A largely helical protein surface that mixes greasy side chains and glycines with charged groups poses a chemical problem: a binder has to cover the nonpolar parts without stranding polar atoms away from water. Here that surface belonged to the anti-sigma F factor antagonist, and the binder was a nanobody. All structures and binding effects below were model predictions, not experimental observations.

Target: MKIEFQKKSSALIVKIQGEIDHHCAAIIREKIEKEYQKSDTKNLVFDFEFVTFMDSSGIGMVIGRYKNVLAYGGKTAVVNANEKVSKIFQMAGMQKIIPQYQSVAEALQQMGGVKNAV

Starting nanobody: QVQLQESGGGLVQPGGSLTLSCAASGYTDDIFSMGWFRQAPGKENEGVAAILTFTDITTYADSVKGRFTISRDNAKDTVYLRMNSLKPEDTAIYYCASNVFLGKLSGNADYWGQGTQVTVSS

Numbering runs sequentially along each chain, not by an antibody scheme. Mutations were always in the nanobody, and each mutant was built on and compared with the best design so far.

## Mutant 1: positions 31 and 109

Isoleucine 31 in CDR1 was changed to leucine, and alanine 109 in CDR3 to leucine. Ile31 had hydrogen-bonded through its backbone to the target's Lys67; Ala109 had no steady partner. The pair was predicted to improve binding and was kept. Both leucines only grazed the target, but Lys67 gained a backbone hydrogen bond from the nanobody's Thr28 and packing from its Phe54, so the benefit may have been indirect.

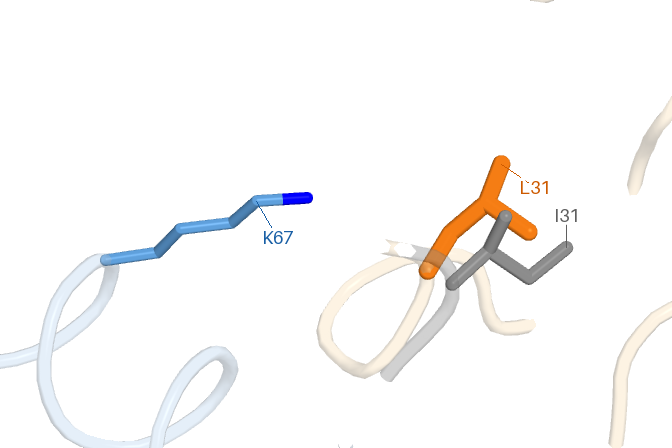
Isoleucine 31 to leucine near Lys67, with the old side chain gray, the new one orange and target residues blue. In every panel, a dashed line is a polar contact in that particular model; some don't hold up in repeat predictions, and the text doesn't count them.

## Mutant 2: positions 30 and 101

Aspartate 30, which lay against the target's Gly60, became leucine. Phenylalanine 101, which packed on the target's Ile59, Ile88, Met91 and Ala92, became methionine. The result was a large predicted loss. No reliable complex emerged, leaving the cause unclear.

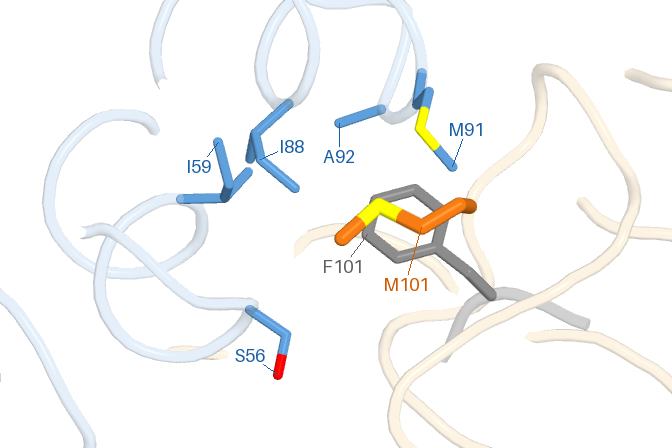
Phenylalanine 101 to methionine among the target's Ile59, Ile88, Met91 and Ala92.

## Mutant 3: positions 29, 31 and 99

This mutant changed aspartate 29 to tyrosine, leucine 31 back to isoleucine, and asparagine 99 to leucine. Asp29 had a backbone hydrogen bond to the target's Lys67, while Leu31 brushed Ile63 and Lys67, and Asn99 brushed Ser56 and Gly60. The set was computed to be strongly unfavorable. Its placement was too uncertain to explain why.

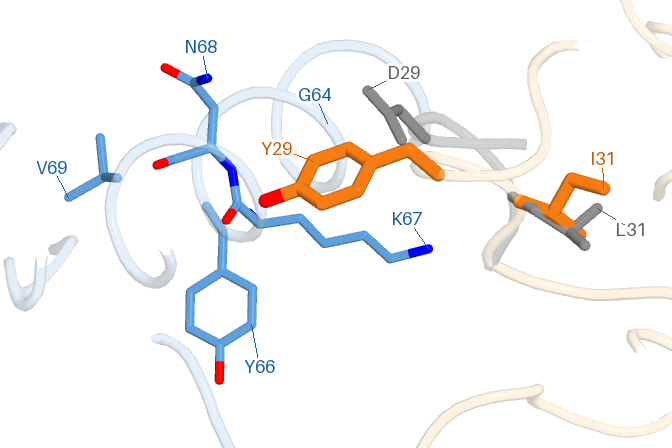
Aspartate 29 to tyrosine and leucine 31 to isoleucine, overlaid on the earlier pose near the target's Gly64, Lys67 and Asn68.

## Mutant 4: positions 29, 54 and 101

Aspartate 29, backbone-bonded to the target's Lys67, became histidine. Phenylalanine 54 in CDR2, resting on the target's Ile63, Tyr66, Lys67 and Ile97, became isoleucine, and phenylalanine 101, on the patch around Met91, became methionine. Together they were expected to help binding and were carried forward.

His29 kept the backbone bond, packed on Gly64 and Lys67, and hydrogen-bonded to Asn68 and the Gly64 backbone. Ile54 retained its predecessor's partners, Met101 packed on Ser56 and Ala92, and the nanobody's Asp30 gained a salt bridge to Arg65. A ring that both packs and hydrogen-bonds plausibly suited this spot, though no mutation was isolated.

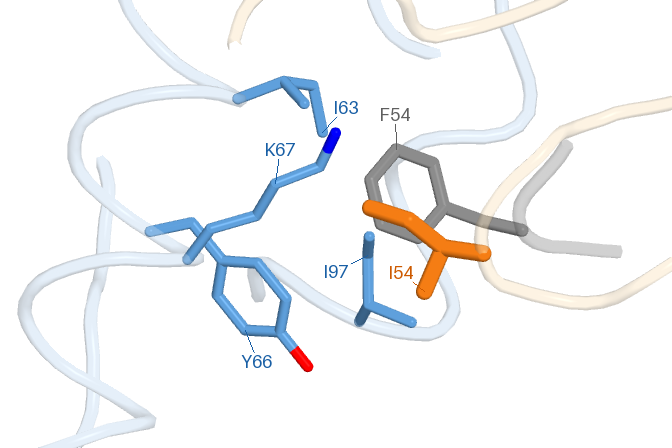
Phenylalanine 54 to isoleucine against the target's Ile63, Tyr66, Lys67 and Ile97.

## Mutant 5: positions 104 and 108

In CDR3, lysine 104 became asparagine and asparagine 108 became glutamate; neither original residue had a steady partner. Predicted binding was essentially unchanged, and the pair was not adopted. Asn104 merely skimmed the target's Met91 and Glu108 found no lasting contact, consistent with both staying mostly in solvent.

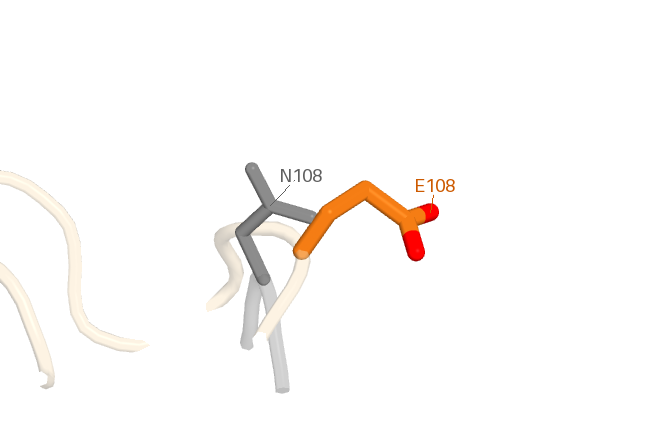
Asparagine 108 to glutamate, with no target residue close enough to draw.

## Mutant 6: positions 103 and 104

Glycine 103, hydrogen-bonded backbone to backbone with the target's Met91, became alanine, while the unengaged lysine 104 became asparagine. This gave a large predicted gain and a new best design so far. Ala103 kept the bond and added packing on Met91, which Asn104 only brushed. The methyl group probably filled space and stiffened the loop, although alanine was never tested alone.

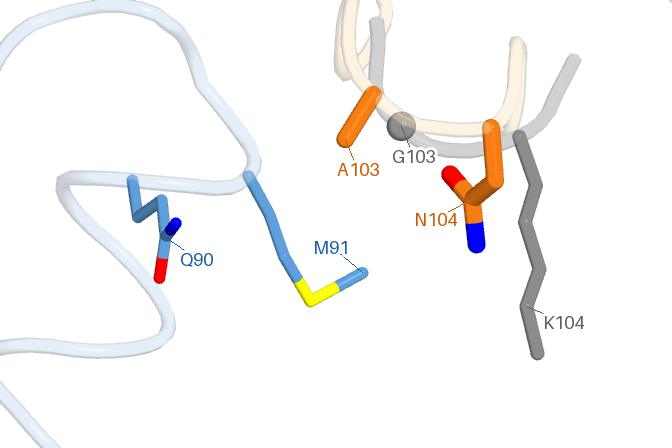
Glycine 103 to alanine and lysine 104 to asparagine beside the target's Gln90 and Met91.

## Mutant 7: positions 108 and 110

Asparagine 108 became glutamate and aspartate 110 became alanine. Neither held a steady contact at this stage. The mutant was far inferior by the score. The new residues were equally unengaged, and modest shifts elsewhere, including the nanobody's Leu52 leaving the target's Met94, did not clearly explain the drop.

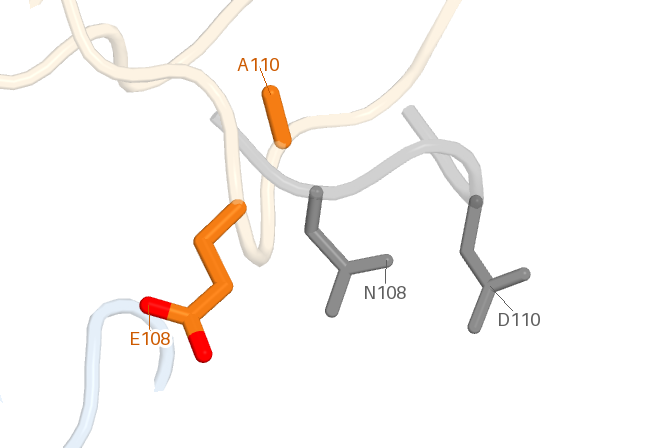
Asparagine 108 to glutamate and aspartate 110 to alanine, with no target residue in drawing range.

## Mutant 8: positions 32 and 57

Phenylalanine 32 was replaced by arginine and isoleucine 57 by glutamate. Phe32 had covered the target's Ser56, Ile59, Ile63, Ala92 and Met94, and Ile57 leaned on Lys96. The changes were predicted to impair binding severely, and no dependable pose was found. Forcing a charge onto Phe32's greasy patch was a likely cause.

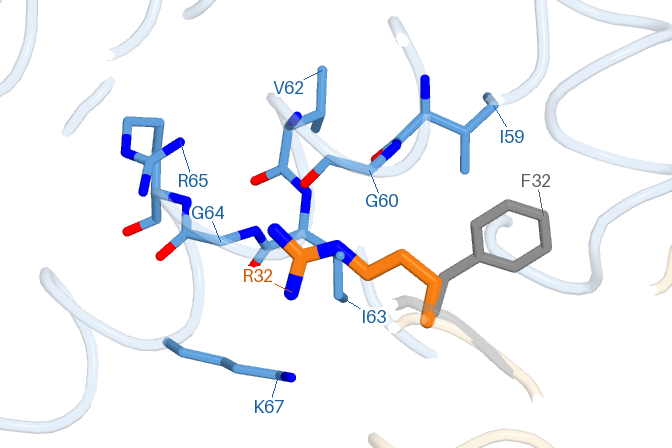
Phenylalanine 32 to arginine, overlaid on the earlier pose near the target's Ile59, Gly60 and Ile63.

## Mutant 9: positions 27, 32 and 54

Tyrosine 27, packed on the target's Arg29, became histidine. Phenylalanine 32, on the patch around Ile59, became isoleucine, and isoleucine 54, against Ile63, Tyr66, Lys67 and Ile97, became leucine. The combination was expected to hurt binding badly. With no trustworthy pose, one could only infer that these spots needed particular shapes as well as nonpolar character.

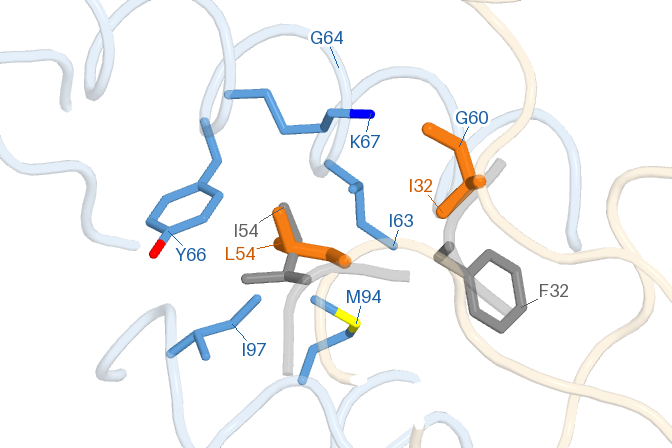
Phenylalanine 32 to isoleucine and isoleucine 54 to leucine near the target's Ile63, Tyr66, Met94 and Ile97.

## Mutant 10: positions 107, 108 and 110

Glycine 107 became valine, asparagine 108 glutamate, and aspartate 110 alanine. None had been in steady contact with the target. The trio was computed to be favorable and was retained.

Glu108 now hydrogen-bonded to the backbone of the target's Ser56, and the nanobody's Leu109 packed on His22. Only Val107 separated this design from mutant 7, so it made the difference in this setting. Lacking a steady contact itself, it probably restricted the loop's shape and positioned its neighbors.

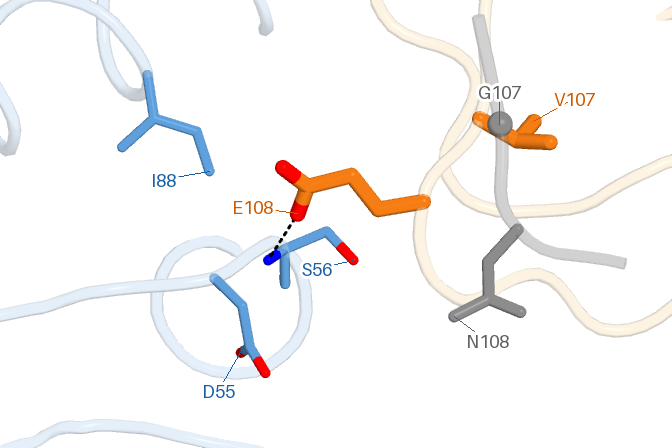
Glycine 107 to valine and asparagine 108 to glutamate near the target's Asp55, Ser56 and Ile88.

## Mutant 11: positions 29, 52 and 101

Histidine 29 became asparagine, leucine 52 phenylalanine, and methionine 101 phenylalanine. On the target, His29 had engaged Gly64, Lys67 and Asn68; Leu52 had packed on Met94 and Ile97; and Met101 on Ser56, Ile88, Met91 and Ala92. A large predicted loss followed.

Asn29 preserved the hydrogen bonds but not the packing, and Phe101 touched Ile59 and Met91. Phe52 moved onto Ala92, while the nanobody's Phe32 lost Ala92 and Met94, suggesting crowding by the added rings.

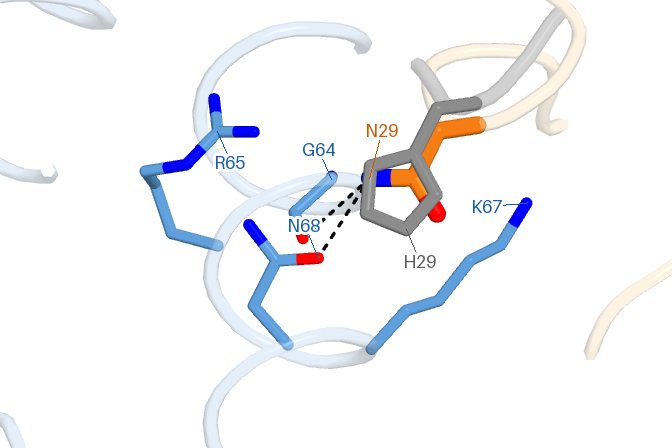
Histidine 29 to asparagine beside the target's Gly64, Arg65, Lys67 and Asn68.

## Mutant 12: positions 30, 54 and 109

Aspartate 30 and leucine 109 each became glycine, and isoleucine 54 became leucine. Asp30 had touched the target's Gly60 and paired with Arg65, Ile54 had packed on Tyr66, Lys67 and Ile97, and Leu109 on His22. This was computed to be highly unfavorable, with no credible pose. The glycines probably removed contacts and loosened the loops; Leu54 may also have contributed.

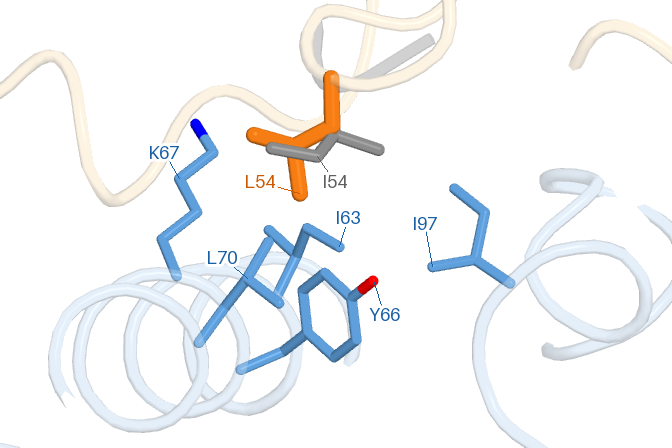
Isoleucine 54 to leucine, overlaid on the earlier pose near the target's Tyr66, Lys67 and Ile97.

## Mutant 13: positions 27 and 32

Tyrosine 27, against the target's Arg29, became serine, and phenylalanine 32, on the patch around Ile59, became leucine. Binding was predicted to be greatly impaired. Ser27 had no steady partner, and Leu32 kept the nonpolar contacts but lost Ser56. The nanobody's His29 and Leu31 also lost hydrogen bonds to Asn68 and Lys67, so the aromatic rings may have braced CDR1.

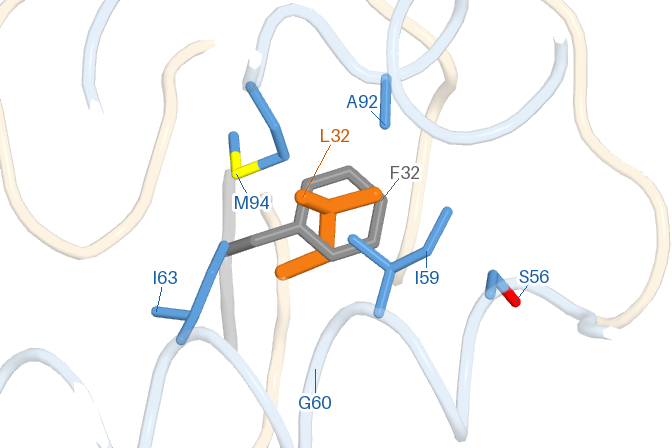
Phenylalanine 32 to leucine among the target's Ser56, Ile59, Ile63, Ala92 and Met94.

## Mutant 14: positions 53, 104 and 108

Threonine 53 became isoleucine, asparagine 104 aspartate, and glutamate 108 valine. Thr53 had hydrogen-bonded to the target's Lys67 and Glu108 to the Ser56 backbone, while Asn104 skimmed Met91. The mutant was inferior by the score. Asp104 still skimmed Met91, but Ile53 and Val108 traded hydrogen bonds for glancing contacts, the likely cost.

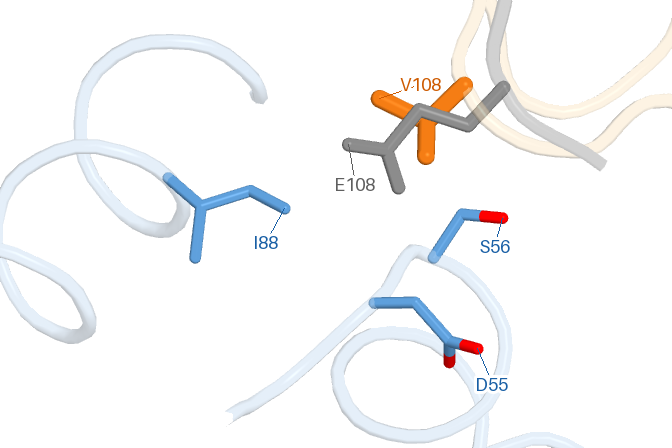
Glutamate 108 to valine near the target's Asp55, Ser56 and Ile88.

## Mutant 15: positions 108 and 109

Glutamate 108, bonded to the backbone of the target's Ser56, returned to asparagine, and leucine 109, packed on His22, returned to alanine. The reversions were expected to hurt binding. Both residues hydrogen-bonded to Ser56, but the His22 packing disappeared and the nanobody's Leu52 left Ile97. Extra polar contacts apparently did not make up for lost packing.

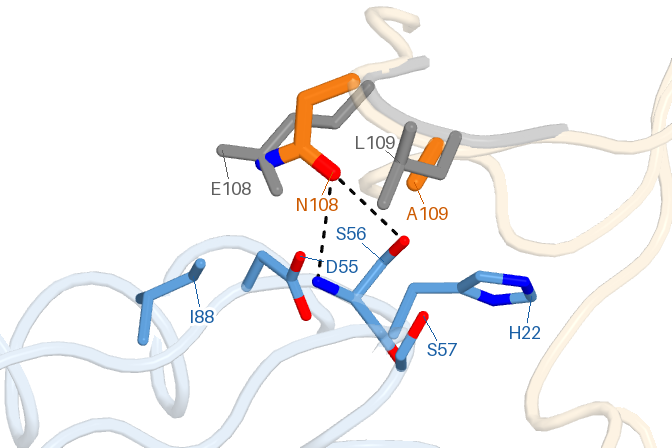
Glutamate 108 to asparagine and leucine 109 to alanine near the target's His22, Asp55 and Ser56.

## Mutant 16: positions 29, 52 and 103

Histidine 29 and leucine 52 each became phenylalanine, and alanine 103 became glycine. Their target partners had been Gly64, Lys67 and Asn68 for His29, Met94 and Ile97 for Leu52, and Met91 for Ala103. The predicted loss was large.

Phe29 packed but could not form side-chain hydrogen bonds, and Gly103 lost hold of Met91. As in mutant 11, Phe52 shifted to Ala92 and the nanobody's Phe32 lost Ala92 and Met94. Any of these could have contributed.

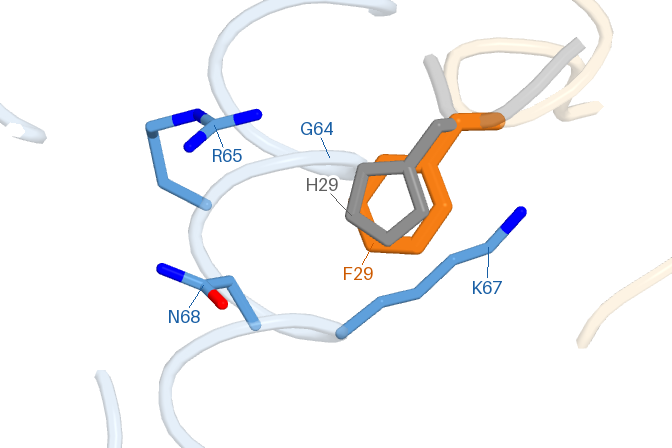
Histidine 29 to phenylalanine beside the target's Gly64, Arg65, Lys67 and Asn68.

## The resulting design

The best design overall was mutant 10, which also carried the mutations of mutants 1, 4 and 6. It was far superior to the starting nanobody by the score, and its interface was modelled with confidence.

Final nanobody: QVQLQESGGGLVQPGGSLTLSCAASGYTHDLFSMGWFRQAPGKENEGVAAILTITDITTYADSVKGRFTISRDNAKDTVYLRMNSLKPEDTAIYYCASNVMLANLSVELAYWGQGTQVTVSS

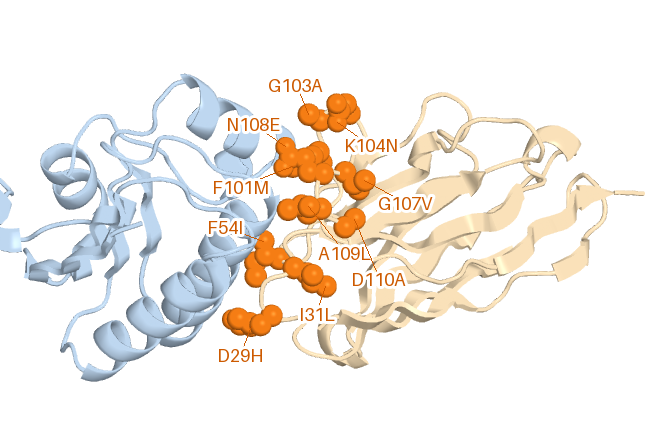
The final complex, with the target pale blue, the nanobody pale orange and the side chains that differ from the start as orange spheres.

## What this target wants

The predictions favored a closely fitted nonpolar core. The nanobody's Phe32 covered the target's Ile59, Ile63, Ala92 and Met94, flanked by aliphatic Leu52 and Ile54 on Ile97 and by flexible Met101 and small Ala103 on Met91.

Around that core, they favored rings that pack and side chains that hydrogen-bond: the nanobody's Tyr27 on the target's Arg29, His29 at Gly64 and Asn68, acidic Asp30 by Arg65, Thr53 at Lys67 and Glu108 at Ser56. Leu109 added packing on His22, apparently supported by Val107.

The predictions disfavored mutants that replaced Phe32 or Asp30, enlarged Leu52, put leucine at 54, removed hydrogen-bonding groups at the rim, or introduced glycine into the contact loops. Because mutations came in groups, these were patterns rather than proven effects of single residues.